# A nanobody against a Mycolicibacterium diguanylate cyclase

The surface this nanobody covers on its target, a Mycolicibacterium diguanylate cyclase, has two parts. A helix and its adjoining loop offer leucines, threonines and glutamates, mainly to CDR2. Beside them, CDR3 meets a largely hydrophobic patch of strands and helix, edged by a polar loop.

Target sequence: MTLLHGLTALPVLEWMDVPVLGLARDGTIVFANWAFADMLGHTPELVLTLTYPEIFGPVTDGRSPIAAMQDNADHVVQLAHLDGTAVQAKVGGTLVVAEDELALTSFDDITEQFWVEEL

Starting nanobody: QVQLQESGGGLVQPGGSLRLSCAASGSTLIPDRMGWYRQPPGKQREWVATIVIAGLSNYADSVKGRFAISRDNAKNTVYLQMNDLKPEDTAVYYCNAILNLRRSWGQGTQVTVSS

This is the structural model for those sequences.
Amino acid sequence: MTLLHGLTALPVLEWMDVPVLGLARDGTIVFANWAFADMLGHTPELVLTLTYPEIFGPVTDGRSPIAAMQDNADHVVQLAHLDGTAVQAKVGGTLVVAEDELALTSFDDITEQFWVEEL
Amino acid sequence: QVQLQESGGGLVQPGGSLRLSCAASGSTLIPDRMGWYRQPPGKQREWVATIVIAGLSNYADSVKGRFAISRDNAKNTVYLQMNDLKPEDTAVYYCNAILNLRRSWGQGTQVTVSS
């Protein structure tokens, strides 16, 4: 009995309007839905070729990517857009599933709100 | 669910070439993502290269320009062509596949680059 019931939920994750990224324990990207990819100007297939540092920047403190996502819950992180600009996204909850081999994290793109507040 | 079998490892001199193969079986579905990782002696496993169904690929900086990943979807096999090998490329190379959020690993194949 794996996390999935979860295989039946995969189409729901793919179609959701909420950006969702799936990470393995070592930061490998195992899933990205259309909302996540669109936020960064990518497609889901292109996101699957990227590394954690290519999206989130260099790892500077030795934390695992999953631990970093858990620590950043409700905080704003900067993500790299395809066009070279930064996306400001509030990190939602991180669900760690399936023998600690997968973390699903949601995001809320607040880039427009971020720049308006700086005016 | 997906079983992965690597082949093509071995001993090679610096500047030499090897081609690794990884055959996927156990599923009729083509994995969404396949790739190569390596574990150098005494170090953690590190990512090397990724290829997706459509043929888009990406590489670790340390291997760009020297390694080429490709896949044959009809044979459900991924390849890693390794050129201009250096002693720091010495590692156990692991094939990896992602299908339906599940990640599968091969048994690994040893690559040793030494005089």

Numbering is sequential along each chain and follows no antibody scheme. All structures and binding changes here are computed, and none has been confirmed by measurement. Each round makes its swaps in the nanobody on the baseline, the best design up to that point.

## Round 1: p.Asn58Gln

The prediction flags p.Asn58Gln for a large loss of affinity, so the baseline stays. In CDR2, Asn58 rests against target Thr49 and hydrogen-bonds to both its backbone and target Glu54. With glutamine, no reliable pose emerges. The amide is the same, but an extra methylene probably carries it past those partners.

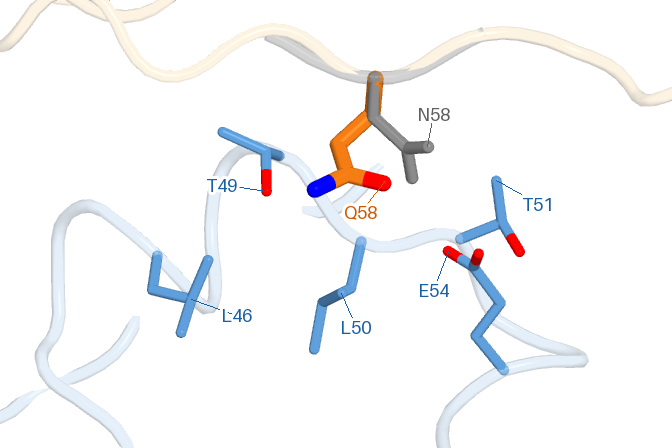
p.Asn58Gln laid onto the earlier pose near target Thr49 and Glu54, with the old side chain gray, the new one orange and target residues blue. Here and below, any dashes link polar atoms that lie close in one sampled model; the description keeps to bonds found in a majority of the models.

## Round 2: p.Ile98Val/p.Asn100Leu

In silico, p.Ile98Val/p.Asn100Leu should raise affinity, and both CDR3 swaps enter the baseline. Val98 keeps isoleucine's contact with target Val30. Asn100 lay against target Leu7, whereas Leu100 only grazes target Leu10. Leucine may suit these greasy surroundings, but the contacts do not explain the gain, and neither swap can be credited alone.

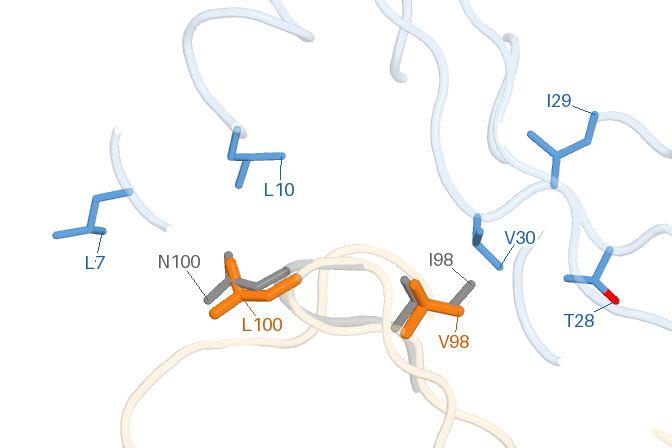
p.Ile98Val/p.Asn100Leu with target Leu7, Leu10 and Val30.

## Round 3: p.Arg33Leu/p.Ala54Lys

Against the baseline, p.Arg33Leu/p.Ala54Lys lowers predicted affinity and is dropped. In CDR1, Arg33 hydrogen-bonds to the backbone of target Leu48, while leucine can only lean on that residue. In CDR2, Lys54 lies against target Glu45, which alanine by now only skims, but forms no salt bridge. The binder's Arg103 also loses contact with target Ala24 and Val30, so the cost may be spread across the interface.

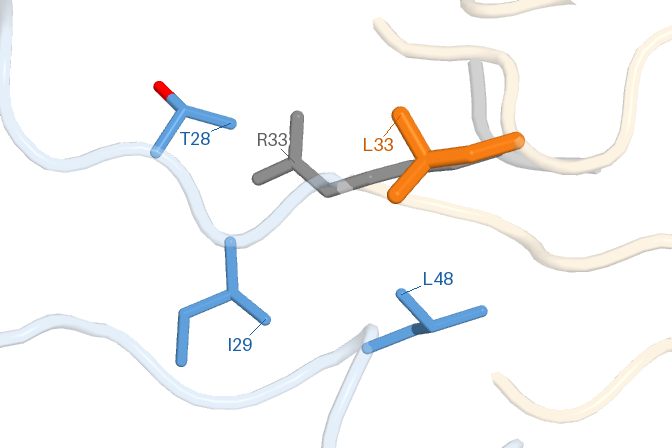
p.Arg33Leu with target Thr28, Ile29 and Leu48.

## Round 4: p.Leu56Phe/p.Val98Asn

In this model, p.Leu56Phe/p.Val98Asn appears to leave the nanobody much worse at binding, and the baseline holds. Leu56 of CDR2 sits against target Glu45 and Leu46, and Val98 against target Val30. The variant cannot be placed with confidence. A ring might crowd the helix, or an amide might be ill suited to a valine neighbour.

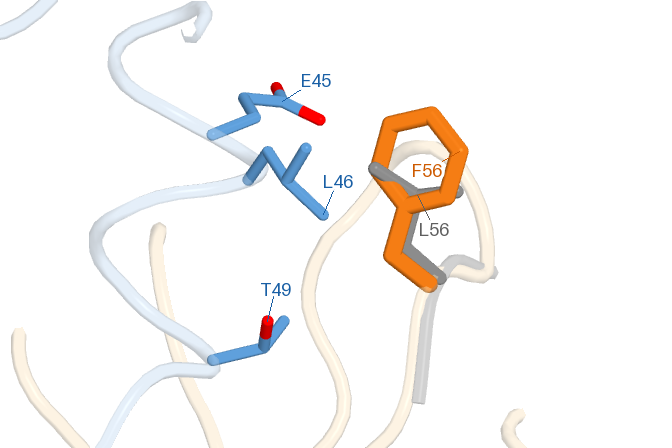
p.Leu56Phe with target Glu45, Leu46 and Thr49.

## Round 5: p.Ala54Ser

Were the nanobody to take on p.Ala54Ser, binding would be expected to improve, and the swap is carried forward. Where alanine hardly reaches target Glu45, serine hydrogen-bonds to it through both backbone and side chain. A small hydroxyl is a good partner for a carboxylate, and this is the likely source of the gain.

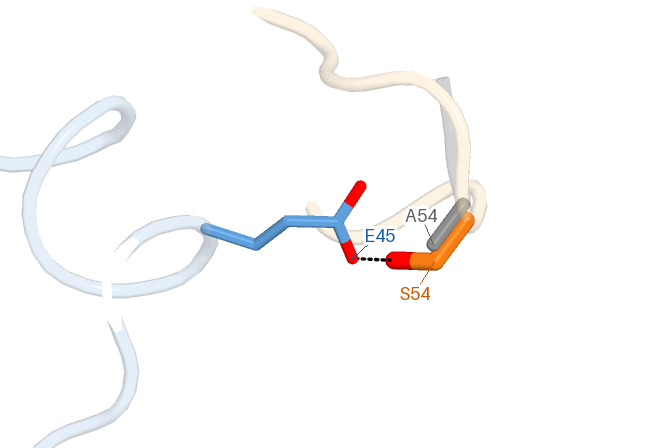
p.Ala54Ser with target Glu45.

## Round 6: p.Leu100Met/p.Leu101Phe

For p.Leu100Met/p.Leu101Phe, the prediction flags a large drop in affinity, and neither swap is kept. Position 100 trades a glancing contact with target Leu10 for one with target Leu7. Leu101 of CDR3 nestles among target Leu10, Phe31 and Leu102, and phenylalanine keeps these while adding target Leu4 and Leu13. The contacts do not explain the loss, though touching more residues need not mean fitting better.

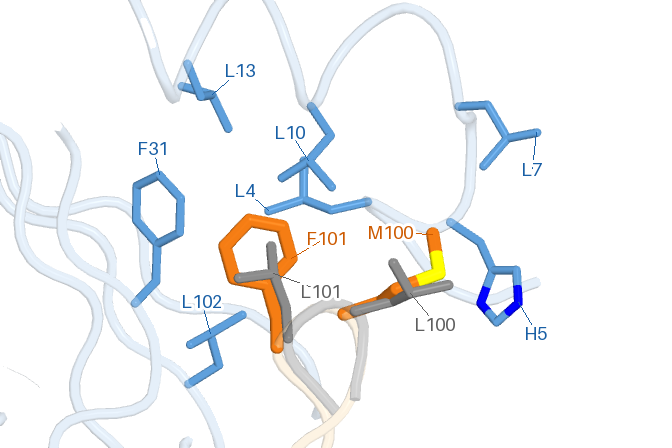
p.Leu100Met/p.Leu101Phe with target Leu4, Leu7, Leu10, Leu13, Phe31 and Leu102.

## Round 7: p.Asp32Glu/p.Arg103Gln

By calculation, p.Asp32Glu/p.Arg103Gln should raise affinity, and the pair joins the baseline. In CDR1, the longer Glu32 settles against target Leu48, which aspartate only brushed. In CDR3, Gln103 gives up arginine's salt bridge to target Asp26 and its contact with Val30. It keeps the target's Ala24 contact and Thr28 hydrogen bond, and now also rests on that threonine. The binder's Thr50 picks up target Thr49 as well. Closer packing may outweigh the lost bridge, though the two swaps cannot be separated.

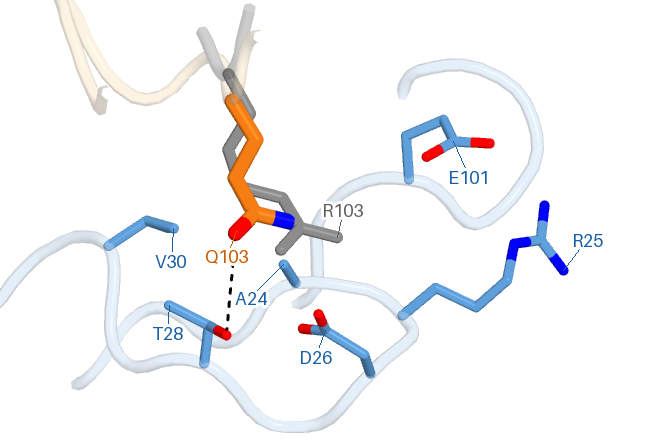
p.Arg103Gln with target Ala24, Asp26, Thr28 and Val30.

## Round 8: p.Val52Glu/p.Arg102Ser

Relative to the baseline, p.Val52Glu/p.Arg102Ser sharply lowers predicted affinity and is set aside. Val52 of CDR2 tucks against target Glu45, Leu48 and Thr49, while the binder's Arg102 in CDR3 has no lasting target contact. No convincing complex forms in the model. I suspect the acid at 52, which would replace a hydrophobic contact with a charge next to another acid, but an indirect role for Arg102 remains possible.

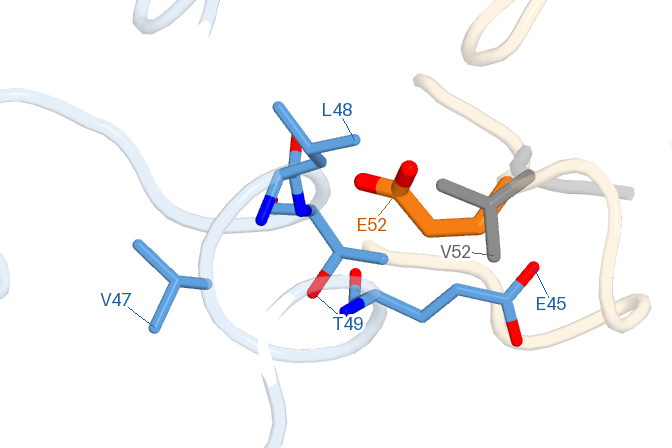
p.Val52Glu laid onto the earlier pose near target Glu45, Leu48 and Thr49.

## Round 9: p.Leu100Asn/p.Gln103Glu

As modelled, p.Leu100Asn/p.Gln103Glu appears to make a far poorer binder, so the baseline is unchanged. Leu100's slight touch on target Leu10 and Gln103's hold on target Ala24 and Thr28 give way to an uncertain pose. The starting design docked with Asn100, which points suspicion at Glu103. It lacks glutamine's hydrogen-bond donor and would bring negative charge near target Asp26.

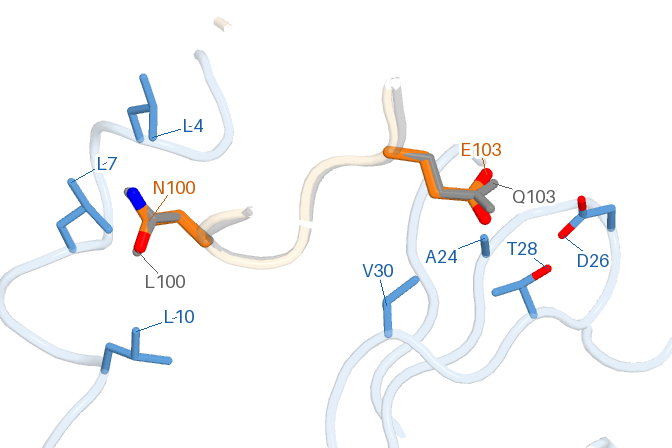
p.Leu100Asn/p.Gln103Glu laid onto the earlier pose near target Leu10, Ala24, Asp26 and Thr28.

## Round 10: p.Leu56Ala/p.Gln103Glu

With p.Leu56Ala/p.Gln103Glu, the expected result would be a large loss of binding, and the pair is discarded. Leu56 now only skims target Glu45, Leu46 and Thr49, while Gln103 bonds to target Thr28. Again there is no trustworthy pose. The recurrence of Glu103 strengthens the case for charge repulsion, although trimming the leucine may contribute.

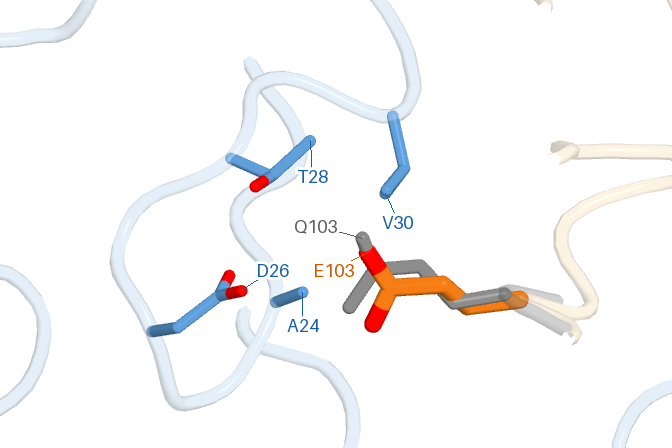
p.Gln103Glu laid onto the earlier pose near target Ala24, Asp26 and Thr28.

## Round 11: p.Ile53Ser

The prediction marks p.Ile53Ser as roughly neutral for affinity, so isoleucine stays. Ile53 of CDR2 hydrogen-bonds to target Glu45 through its own backbone. Serine makes only faint contact there, and the binder's Ser54 loses its backbone bond to the same glutamate. The contacts leave it unclear why this costs so little.

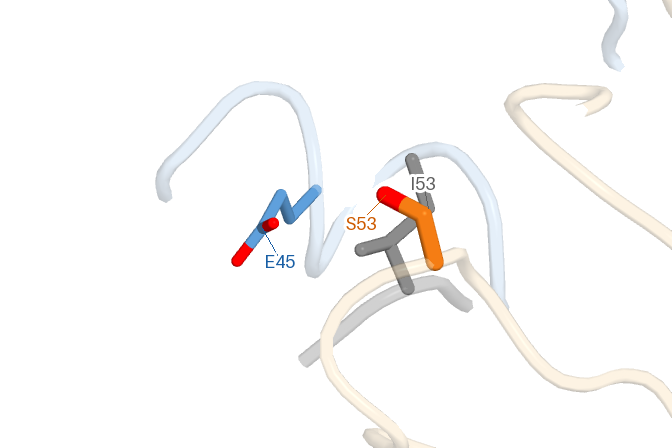
p.Ile53Ser with target Glu45.

## Round 12: p.Ile53Arg

In silico, p.Ile53Arg should leave affinity about where it is, and it is not adopted. The backbone bond to target Glu45 again fades to a light touch, and arginine forms no salt bridge. With such different residues faring alike, the side chain at 53 probably contributes little.

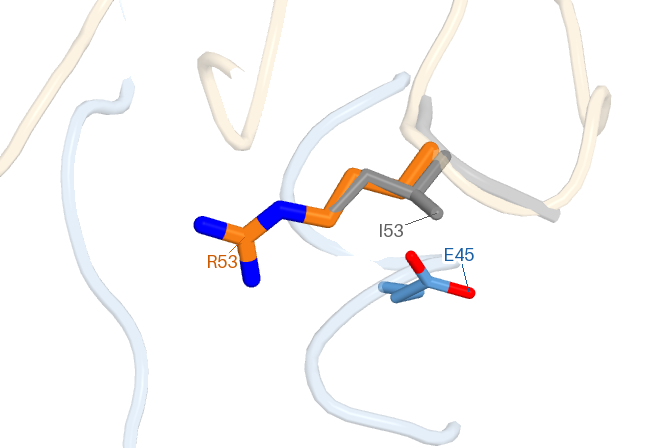
p.Ile53Arg with target Glu45.

## Round 13: p.Leu56Gly

Compared with the baseline, p.Leu56Gly lowers predicted affinity, so leucine is retained. Of its light contacts with target Glu45, Leu46 and Thr49, glycine keeps only the last. Even loose cover over this helix seems useful, or glycine may make CDR2 too flexible.

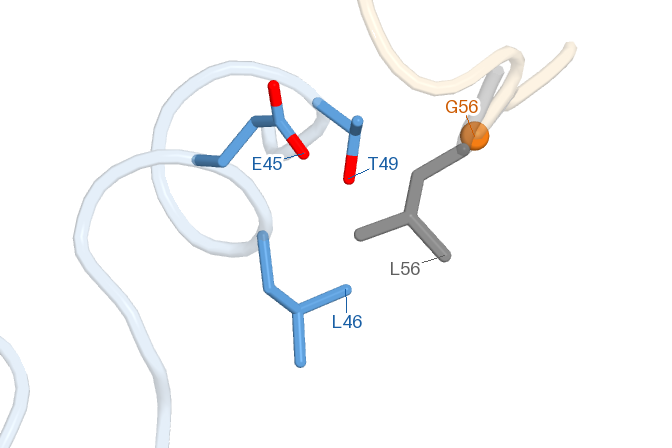
p.Leu56Gly with target Glu45, Leu46 and Thr49.

## Round 14: p.Asn58Leu/p.Gln103Arg

In the model, p.Asn58Leu/p.Gln103Arg appears to weaken binding greatly, and the baseline stands. The variant finds no dependable pose. Arginine, replacing glutamine beside target Ala24 and Thr28, docked in earlier designs. The likelier cause is Leu58, whose side chain cannot make asparagine's hydrogen bonds to target Thr49 and Glu54.

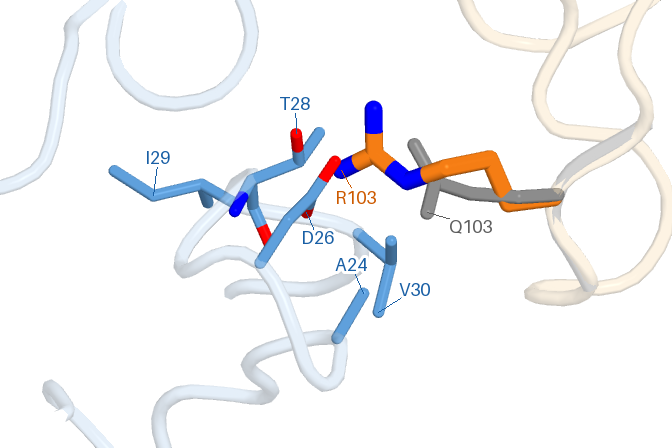
p.Gln103Arg laid onto the earlier pose near target Ala24, Asp26 and Thr28.

## Round 15: p.Arg33Leu/p.Leu101Ile

Were the nanobody to carry p.Arg33Leu/p.Leu101Ile, predicted binding would fall steeply, so both are left behind. The pose becomes unreliable. Leu33 cannot supply arginine's bond to the target Leu48 backbone, and β-branched Ile101 may fit less well than leucine among target Leu10, Phe31 and Leu102. Leu33 still docked in round 3, which hints that shape at 101 matters, though the backgrounds differ.

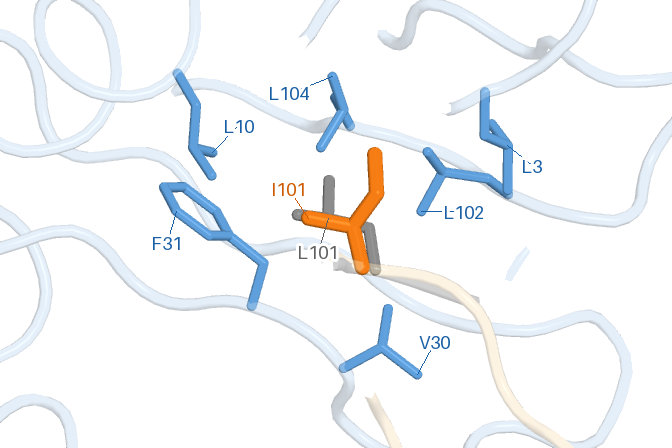
p.Leu101Ile laid onto the earlier pose near target Leu10, Phe31 and Leu102.

## Round 16: p.Ser54Tyr/p.Asn58Lys

The calculation flags p.Ser54Tyr/p.Asn58Lys for a large affinity loss, and the baseline remains. No credible pose is found. Tyrosine is probably too large to reproduce serine's bonds to target Glu45. Lysine could in principle pair with target Glu54, but may be too long to bridge it and the Thr49 backbone as asparagine does.

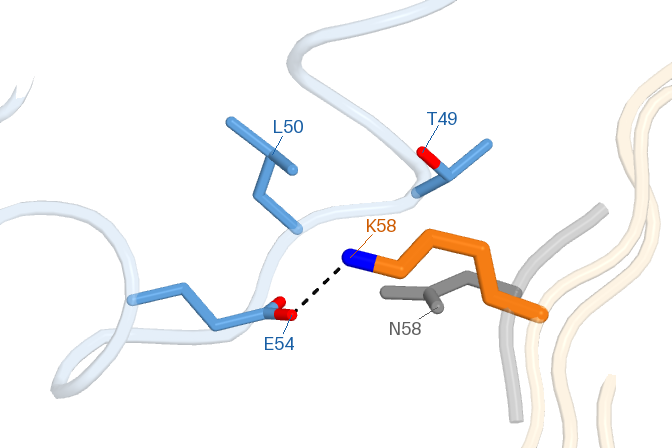
p.Asn58Lys with target Thr49, Leu50 and Glu54.

## The resulting design

The best design is the round 7 baseline, which carries p.Asp32Glu/p.Ala54Ser/p.Ile98Val/p.Asn100Leu/p.Arg103Gln. It is predicted to bind far better than the start, and its interface is modelled with confidence.

Final nanobody: QVQLQESGGGLVQPGGSLRLSCAASGSTLIPERMGWYRQPPGKQREWVATIVISGLSNYADSVKGRFAISRDNAKNTVYLQMNDLKPEDTAVYYCNAVLLLRQSWGQGTQVTVSS

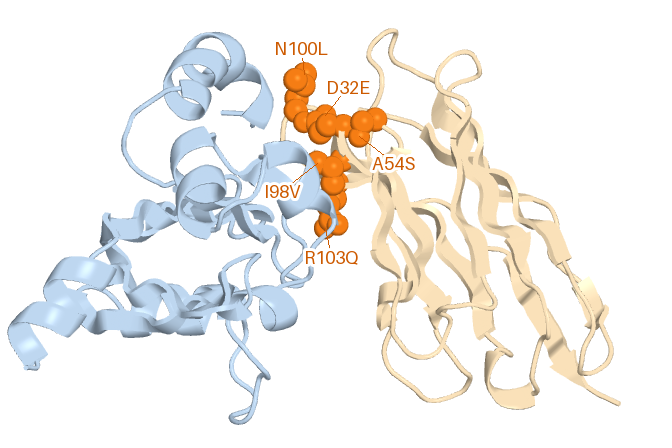
The whole final complex, target pale blue and nanobody pale orange, with side chains that differ from the start as orange spheres.

## What this target wants from a binder

Along the helix and its loop, the predictions favor short polar side chains in CDR2: Ser54 for target Glu45, and Asn58 for the target's Thr49 backbone and Glu54. They also favor aliphatic Val52 and Leu56 against that helix, while binder position 53 is tolerant. In the best model, Arg33 and Glu32 share target Leu48. Framework Tyr37 and Trp47, never varied, meet target Thr28 and Thr51 respectively.

Across the hydrophobic patch, the favored residues are Val98 on target Val30 and Leu101 among target Leu10, Phe31 and Leu102, with leucine alongside at 100. At the polar edge, a neutral donor, Gln103, serves target Thr28 with no need for a salt bridge to Asp26.

The predictions argue against lengthening Asn58 or removing Leu56's side chain. Less certainly, since these came in paired swaps, they disfavor acids at binder positions 52 and 103, bulk at 54 or 56, a polar residue at 98, and replacing Arg33 or Leu101.